The target is a PAS domain-containing protein from Candidatus Edwardsbacteria.

Target sequence: MDDNKVKELLGELEASLVNSPHLAVMILDKDMQIVWHNKRFGDEFGESGEVVGKRCFDITAAGKPHAGCPLKVSQKEGRNTKGYFDMGDKLFFFLTIPLKDGYAAKVHTYLPKDGQGKIEEI

Starting nanobody, numbered sequentially along the chain rather than by an antibody scheme: EVQLVESGGGVVQPGGSLRLSCAASGSSISKYIAAWYRQAPGKQRELVALILRTNNAFSADSVKGRFTISRVNAKDTVYLQMNSLRPEDTALYYCYMYRFVRSGRLDYWGQGTLVTVSS

Backbone model:
């Protein structure tokens, strides 16, 4: 397999992950404002004309408890951070990823609490 | 203009169950995030449960495991199933719906439905 084939496959993988129906993805600026999001995020919270330019926690907190800011830690320390909290039936899982020039990505999804999943391995 | 009408409140004994309904008119609820709030006498209004535009839902710690929010977009209706009711759950329960718009958010409240848990 040559390097051109690998680059092609990585491109397909990136598109599949970013456009996942299971992962909500957003890009945030240094002031925690949403500059872009994928379709899954929009399906849950609102379309780009409605949410871009707003701060992510003003959109996603939605009255939920909010202890500390993992994104702020990720930006300050230049490393990935992650967390979860109990939503009742599911766990809300999130990951923050520092990007260049003070940007960051945030990815979140929901995990079952009771082992109802059919596949246990990632 | 969206109007929200709650129903299903009433008097119930401790340990009992009630199901609240919030019927929306004037627009489809499919673009709205929906929630139930409650306010007991002398207390601040508090979030009880919230459901995203999808079926992903959150409930407050005080009611977790006992109350379940749900939505049926085809009926423009949001529900709150209340099980194992306690006297502390006595309150006026409000339906709340909102969506984000370019300049902020657009939101609507119902008039409330009273739940009384007494023995």

All structures and effects described here are computed predictions, not experimental measurements.

For G104E+R105K, the predicted binding outlook is negative relative to the starting nanobody, which serves as the template until a mutant improves on it. Both positions lie in the binder's CDR3, where G104 only grazes target K54 and R105 has no stable partner. The mutant cannot be placed reliably on the target. Glycine permits backbone shapes that glutamate does not, so the loop may be distorted, but the effects of the two changes cannot be separated.

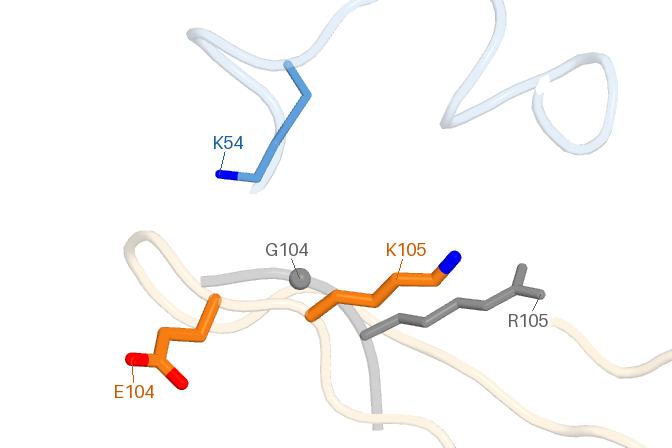
G104E+R105K is shown near target K54, with old side chains in gray, new ones in orange and target residues in blue. Each close-up shows one of several predicted models, with close polar atoms joined by dashes; the text counts only contacts that most of the models share.

In comparison to the template, the binder carrying L52F+F58S shows essentially no change in predicted affinity. In CDR2, L52 rests against target E44 and F45, and phenylalanine keeps these contacts while reaching target A62. Nearby, binder F58 lies against target K64 and M87, whereas serine retains only M87. Binder N56 also settles against target E44, and the binder's K64 comes close to the like charge of the target's K64. A ring added at one position may offset a ring removed at the other. Neither change is kept.

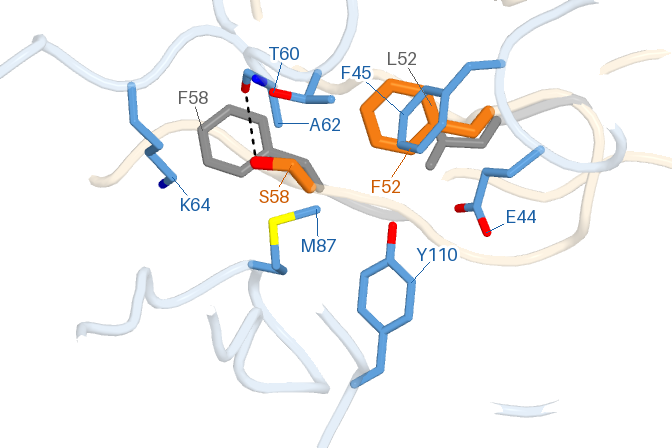
L52F+F58S is shown with target E44, F45, T60, A62, K64, M87 and Y110.

In the model, L52V+S59E renders the binder far less sticky toward the target, and no dependable arrangement of the complex emerges. Valine shortens the CDR2 side chain that covers target E44 and F45. Glutamate puts a charge where binder S59 lightly brushes target M87 and G88, between the target's acidic D86 and D89. Lost packing and charge repulsion are both plausible causes, and this mutant does not distinguish them.

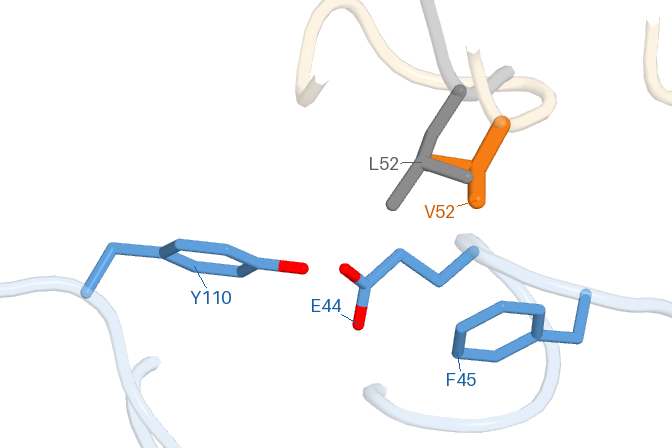
The L52V change is shown with target E44, F45 and Y110.

For this binder, V101I is predicted to be binding-neutral. This CDR3 residue hydrogen-bonds to target K54 through its backbone, and isoleucine does the same. A main-chain bond can be largely indifferent to a small extension of the side chain, which probably explains the tolerance. Elsewhere, binder I33 gains contact with target F45 without a clear benefit, and the template keeps its valine.

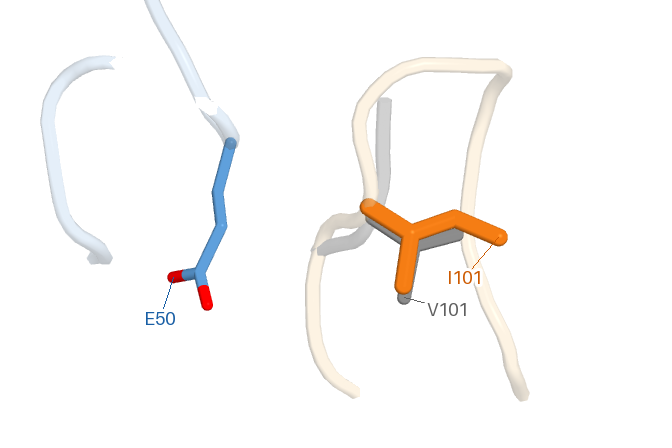
V101I is shown with target E50.

Taken on its own, T54A appears to be binding-neutral in the prediction. The binder's T54, in CDR2, sits against the helical target residues D43 and E44 and hydrogen-bonds to E44. Alanine still touches E44 but has no hydroxyl to offer. Binder R53 and K64 also lose their hydrogen bonds to the backbone of target D43 and D86, respectively. These bonds seem individually dispensable, perhaps because water can satisfy the same groups. The change is not adopted.

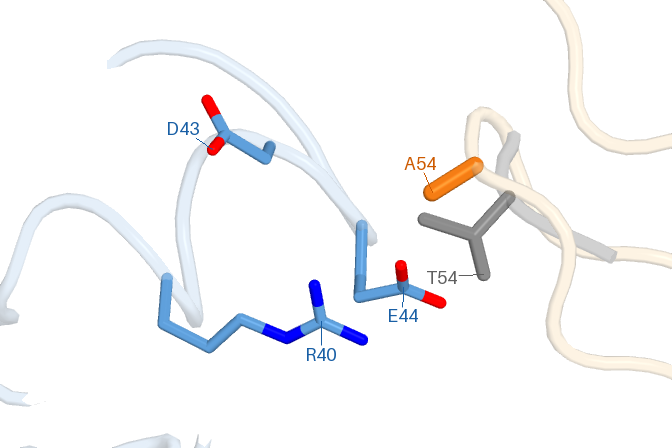
T54A is shown with target R40, D43 and E44.

With N55G, the modelled complex seems just as tightly bound. Neither asparagine nor glycine at this CDR2 position makes a lasting contact with the target, so removing the side chain gives up little. The backbone hydrogen bond from binder R102 to target K54 disappears at no evident cost. The template stays as it is.

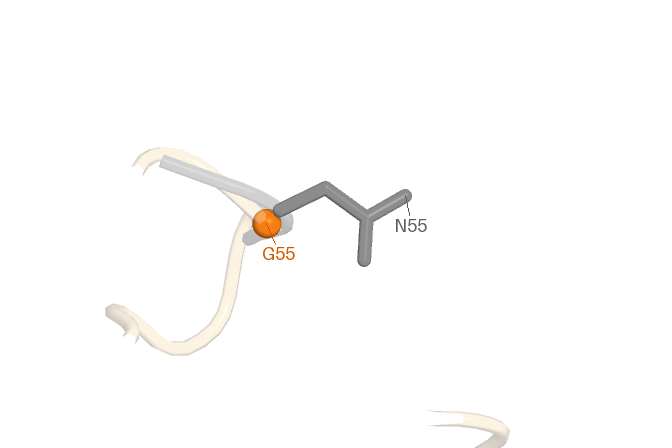
N55G is shown with no target residue close enough to be drawn.

The computed binding outlook for Y98S is strongly negative. In the template, this CDR3 tyrosine makes only glancing contact with target A62, yet with serine the binder no longer finds a well-defined position. So slight a contact does not explain so large a loss. One possibility is that the ring supports the shape of CDR3, a role that a small polar side chain could not fill.

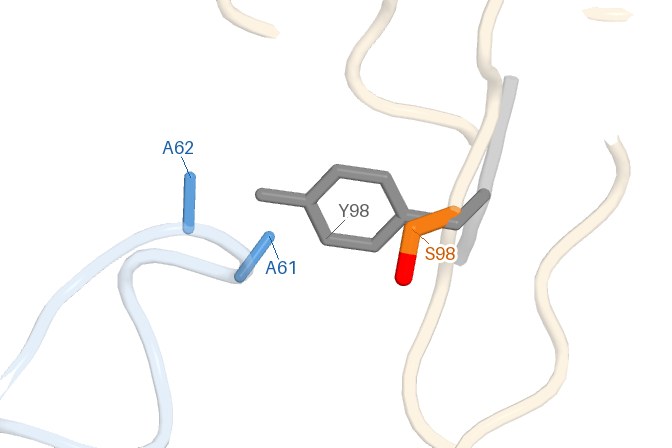
Y98S is shown with target A61 and A62.

Compared with the template, the binder carrying T54S shows a large loss of predicted affinity, and its placement on the target becomes uncertain. Serine keeps the kind of hydroxyl with which threonine bonds to target E44 and lacks only a methyl group. Alanine lacks both and is tolerated, so neither the hydrogen bond nor the lost bulk accounts for the result. The contacts leave it unexplained.

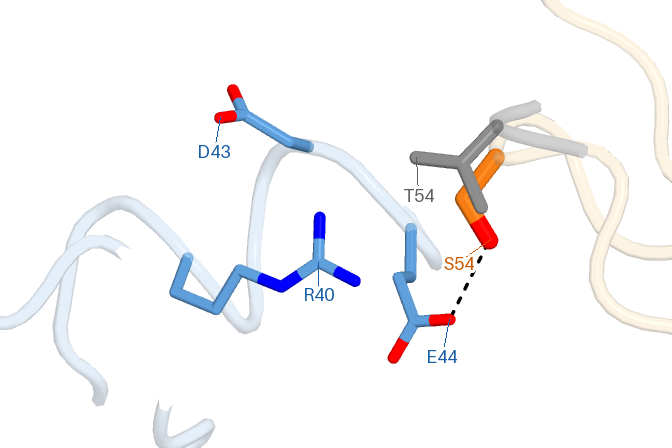
T54S is shown with target R40, D43 and E44.

L50E renders the binder stickier toward the target in the model. The leucine, in CDR2, touches only target A62. Glutamate lies along target T60 and A61 and accepts a hydrogen bond from the A61 backbone. Loops often expose backbone NH groups, which a carboxylate can satisfy and a leucine cannot, and this may be the source of the gain.

The surrounding contacts shift as well. Binder L47 takes over the contact with target A62, and binder I33 meets target F45. Binder N56 trades its hydrogen bonds to target E44 and K90 for one to R40, while binder T54 loses its bond to E44. The L50E mutant becomes the template.

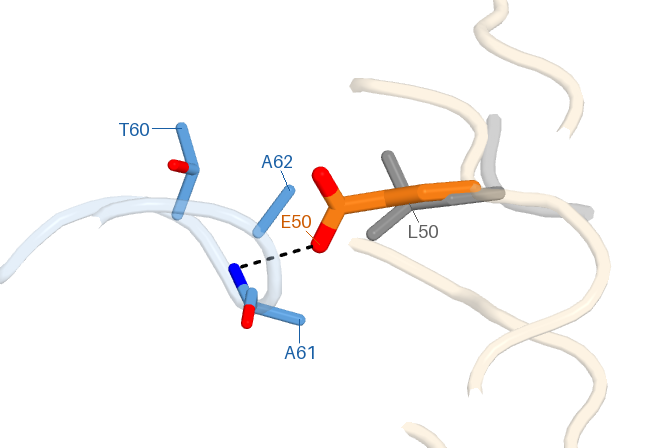
L50E is shown with target T60, A61 and A62.

For this binder, R99N is expected to hinder binding. The CDR3 arginine forms a salt bridge with the target's E50, whereas the shorter, uncharged asparagine finds no steady partner. The main-chain hydrogen bond between binder S59 and target M87 is also lost. Either loss could contribute, so this mutant alone does not establish what the salt bridge is worth. Arginine stays.

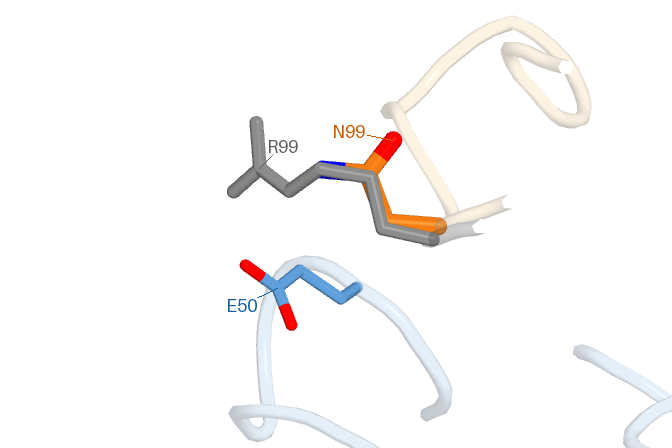
R99N is shown with target E50.

Taken on its own, R102F appears to disfavor predicted binding strongly. In the current template, this CDR3 arginine only skims target G49 and K54, but the phenylalanine mutant yields no trustworthy complex. These light contacts say little about the cause. An exposed, charged side chain is replaced by a hydrophobic ring, which might lead the loop to fold differently.

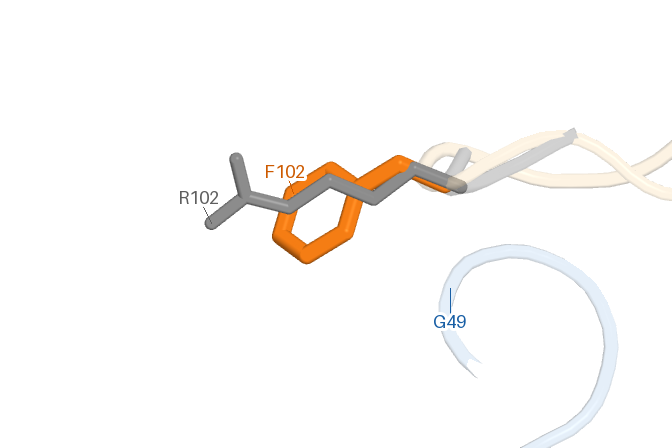
R102F is shown with target G49.

With L52D+R99K, the modelled complex seems far more loosely bound, to the point that the binder has no settled orientation. Aspartate replaces the leucine lying against target E44 and F45, bringing a negative charge to an acid and an aromatic ring. Lysine preserves the positive charge with which binder R99 pairs with the target's E50, although its reach and geometry differ. Chemistry makes the aspartate the likelier culprit, but neither change is tested alone.

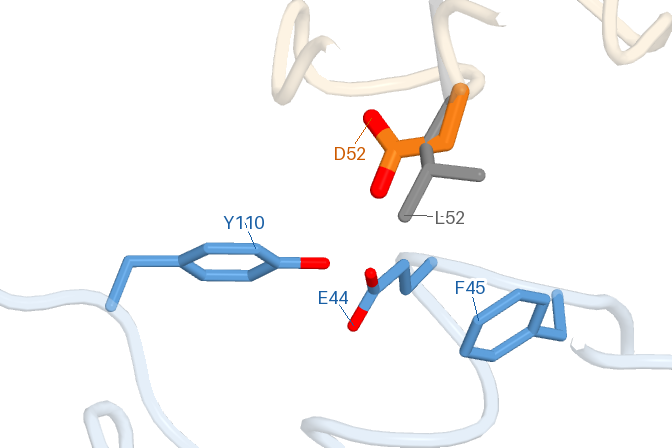
The L52D change is shown with target E44, F45 and Y110.

For N56E+S59M, the predicted binding outlook is positive. In CDR2, N56 hydrogen-bonds to target R40 and leans on target Y110. Glutamate keeps the Y110 contact and forms salt bridges with target R40 and K90, a good match of charges. Methionine at binder position 59 preserves the serine's main-chain hydrogen bond to target M87.

Elsewhere, the binder's E50 leaves target A61 and pairs with the target's K64. Binder F58 gains contact with target K64 and P65, and binder L47 loses target A62. The new salt bridges are an attractive explanation, although the gain can be assigned only to the two changes together. Both enter the template.

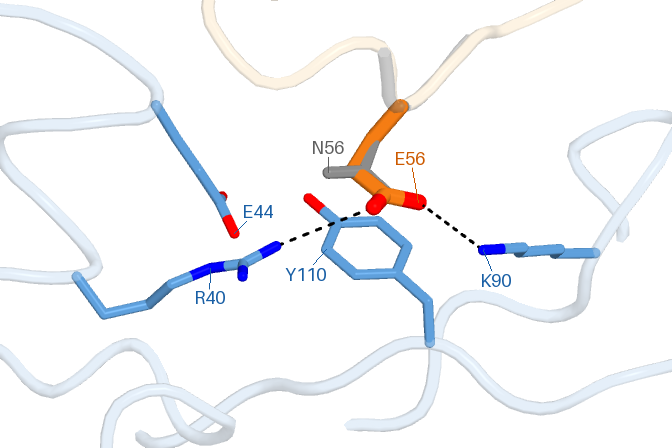
The N56E change is shown with target R40, E44, K90 and Y110.

In comparison to this template, the binder carrying L52F shows a gain in predicted affinity. Leucine covers target E44 and F45, and phenylalanine extends the contact to target T60 and M87. The larger ring appears to fill the space between the target's helix and its neighboring loops. Binder L47 now meets target A61 and A62, and the binder's E50 rests against target T60, while the contacts of binder E50 and F58 with target K64 and of F58 with target P65 fall away.

The same change is neutral when paired with F58S. The serine may mask its benefit there, although the two templates also differ at other positions. L52F is carried forward.

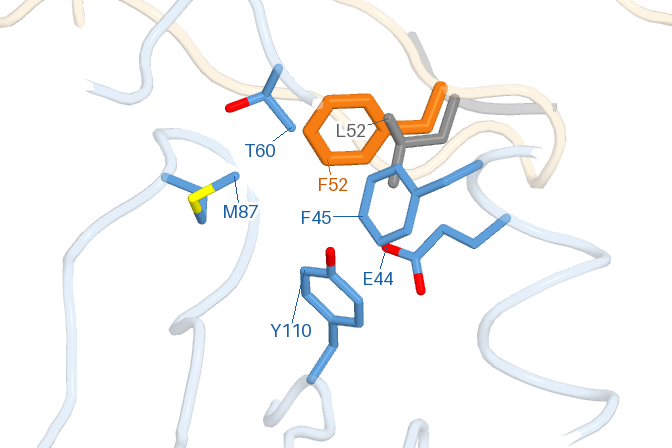
L52F is shown with target E44, F45, T60, M87 and Y110.

By prediction, R99M renders the binder no more or less sticky toward the target. Methionine gives up the salt bridge to the target's E50 and makes no stable contact in its place. Since asparagine also removes this bridge and fares worse, charge alone does not explain the two results. A long side chain may matter more here, or the newer template may better absorb the loss. The template retains R99.

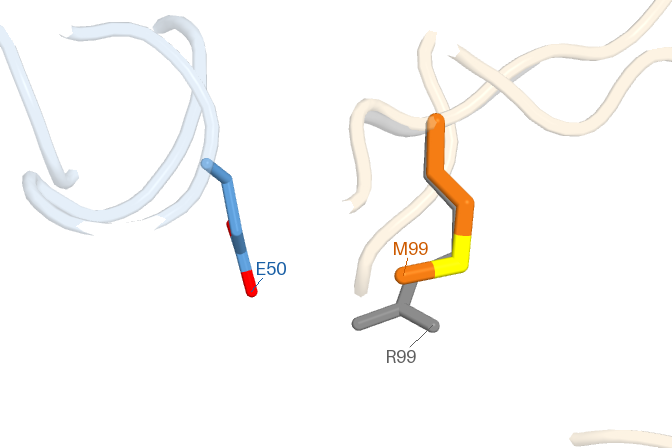
R99M is shown with target E50.

For this binder, F52V is predicted to hinder binding. Phenylalanine spans target E44, F45, T60 and M87, whereas valine reaches only F45. A new contact between binder M59 and target D89 does not make up the difference. Together with the gain on going from leucine to phenylalanine, this suggests that the site rewards hydrophobic bulk, and F52 stays.

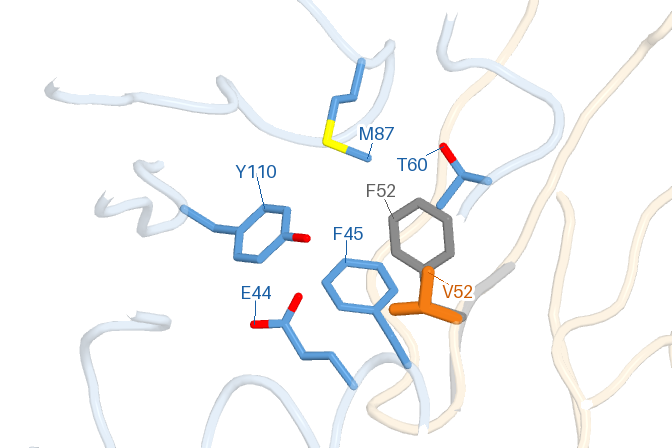
F52V is shown with target E44, F45, T60, M87 and Y110.

Taken on its own, I33Y appears to disfavor binding in the model. The CDR1 isoleucine rests against target F45. Tyrosine touches both F45 and target I59 and hydrogen-bonds to their backbones, but its neighbors lose ground. Binder R53 gives up its hydrogen bond to the target D43 backbone and its contact with E44, meeting G46 instead, and binder F100 loses target V51. The larger side chain probably crowds an interface that already fits, so its own added contacts bring no net benefit.

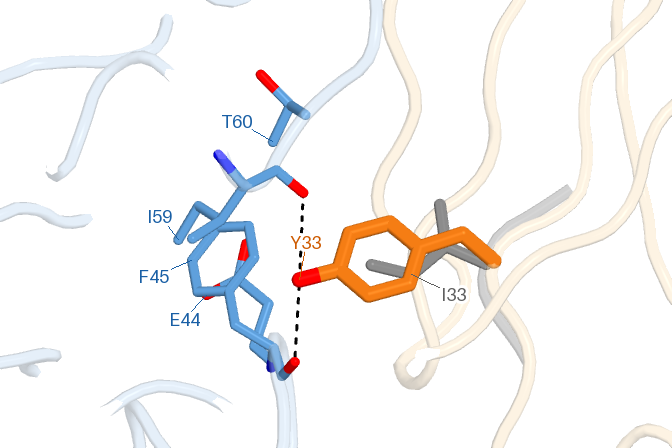
I33Y is shown with target E44, F45, I59 and T60.

The best design is therefore the template carrying L50E+L52F+N56E+S59M. It is predicted to bind far better than the starting nanobody, and its interface is modelled with confidence.

Final sequence: EVQLVESGGGVVQPGGSLRLSCAASGSSISKYIAAWYRQAPGKQRELVAEIFRTNEAFMADSVKGRFTISRVNAKDTVYLQMNSLRPEDTALYYCYMYRFVRSGRLDYWGQGTLVTVSS

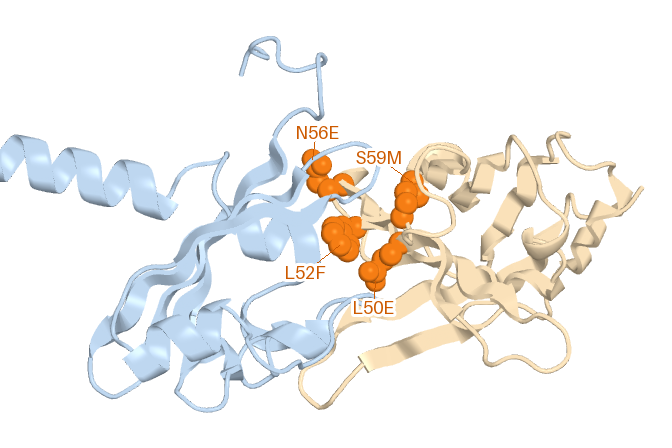
The whole final complex is shown with the target in pale blue, the binder in pale orange and the side chains that differ from the start as orange spheres.

The predictions favor a binder that engages this target largely through CDR2. Position 52 prefers a large hydrophobic ring spanning target E44, F45, T60 and M87, flanked by a compact I33 against target F45 and by F58 against target A62, F85 and M87. Glutamate suits binder position 50, where in the final model it hydrogen-bonds to the backbone of target A61 and A62. Glutamate at 56, which pairs with target K90 and rests on Y110, is favored in combination with M59, whose main chain bonds to target M87. Binder R53 and T54 cover target D43 and E44, and the framework's K64 bonds to the backbone of target D86.

In CDR3, the predictions favor retaining Y98, which in the final model bonds to the backbone of target I59 and A61, and a long side chain, arginine or methionine, at 99. Binder F100, never varied, lies against target E50, V51, K54 and I59, while the backbones of binder V101 and G104 hold target K54.

The models disfavor valine at binder position 52, tyrosine at 33, serine at 54 or 98, asparagine at 99 and phenylalanine at 102. New acids at 52, 59 and 104 are also suspect, although each appears only alongside another change. Overall, the predictions favor filling the space beside target F45 without crowding it, and placing acidic groups where the target offers backbone donors or positive charge.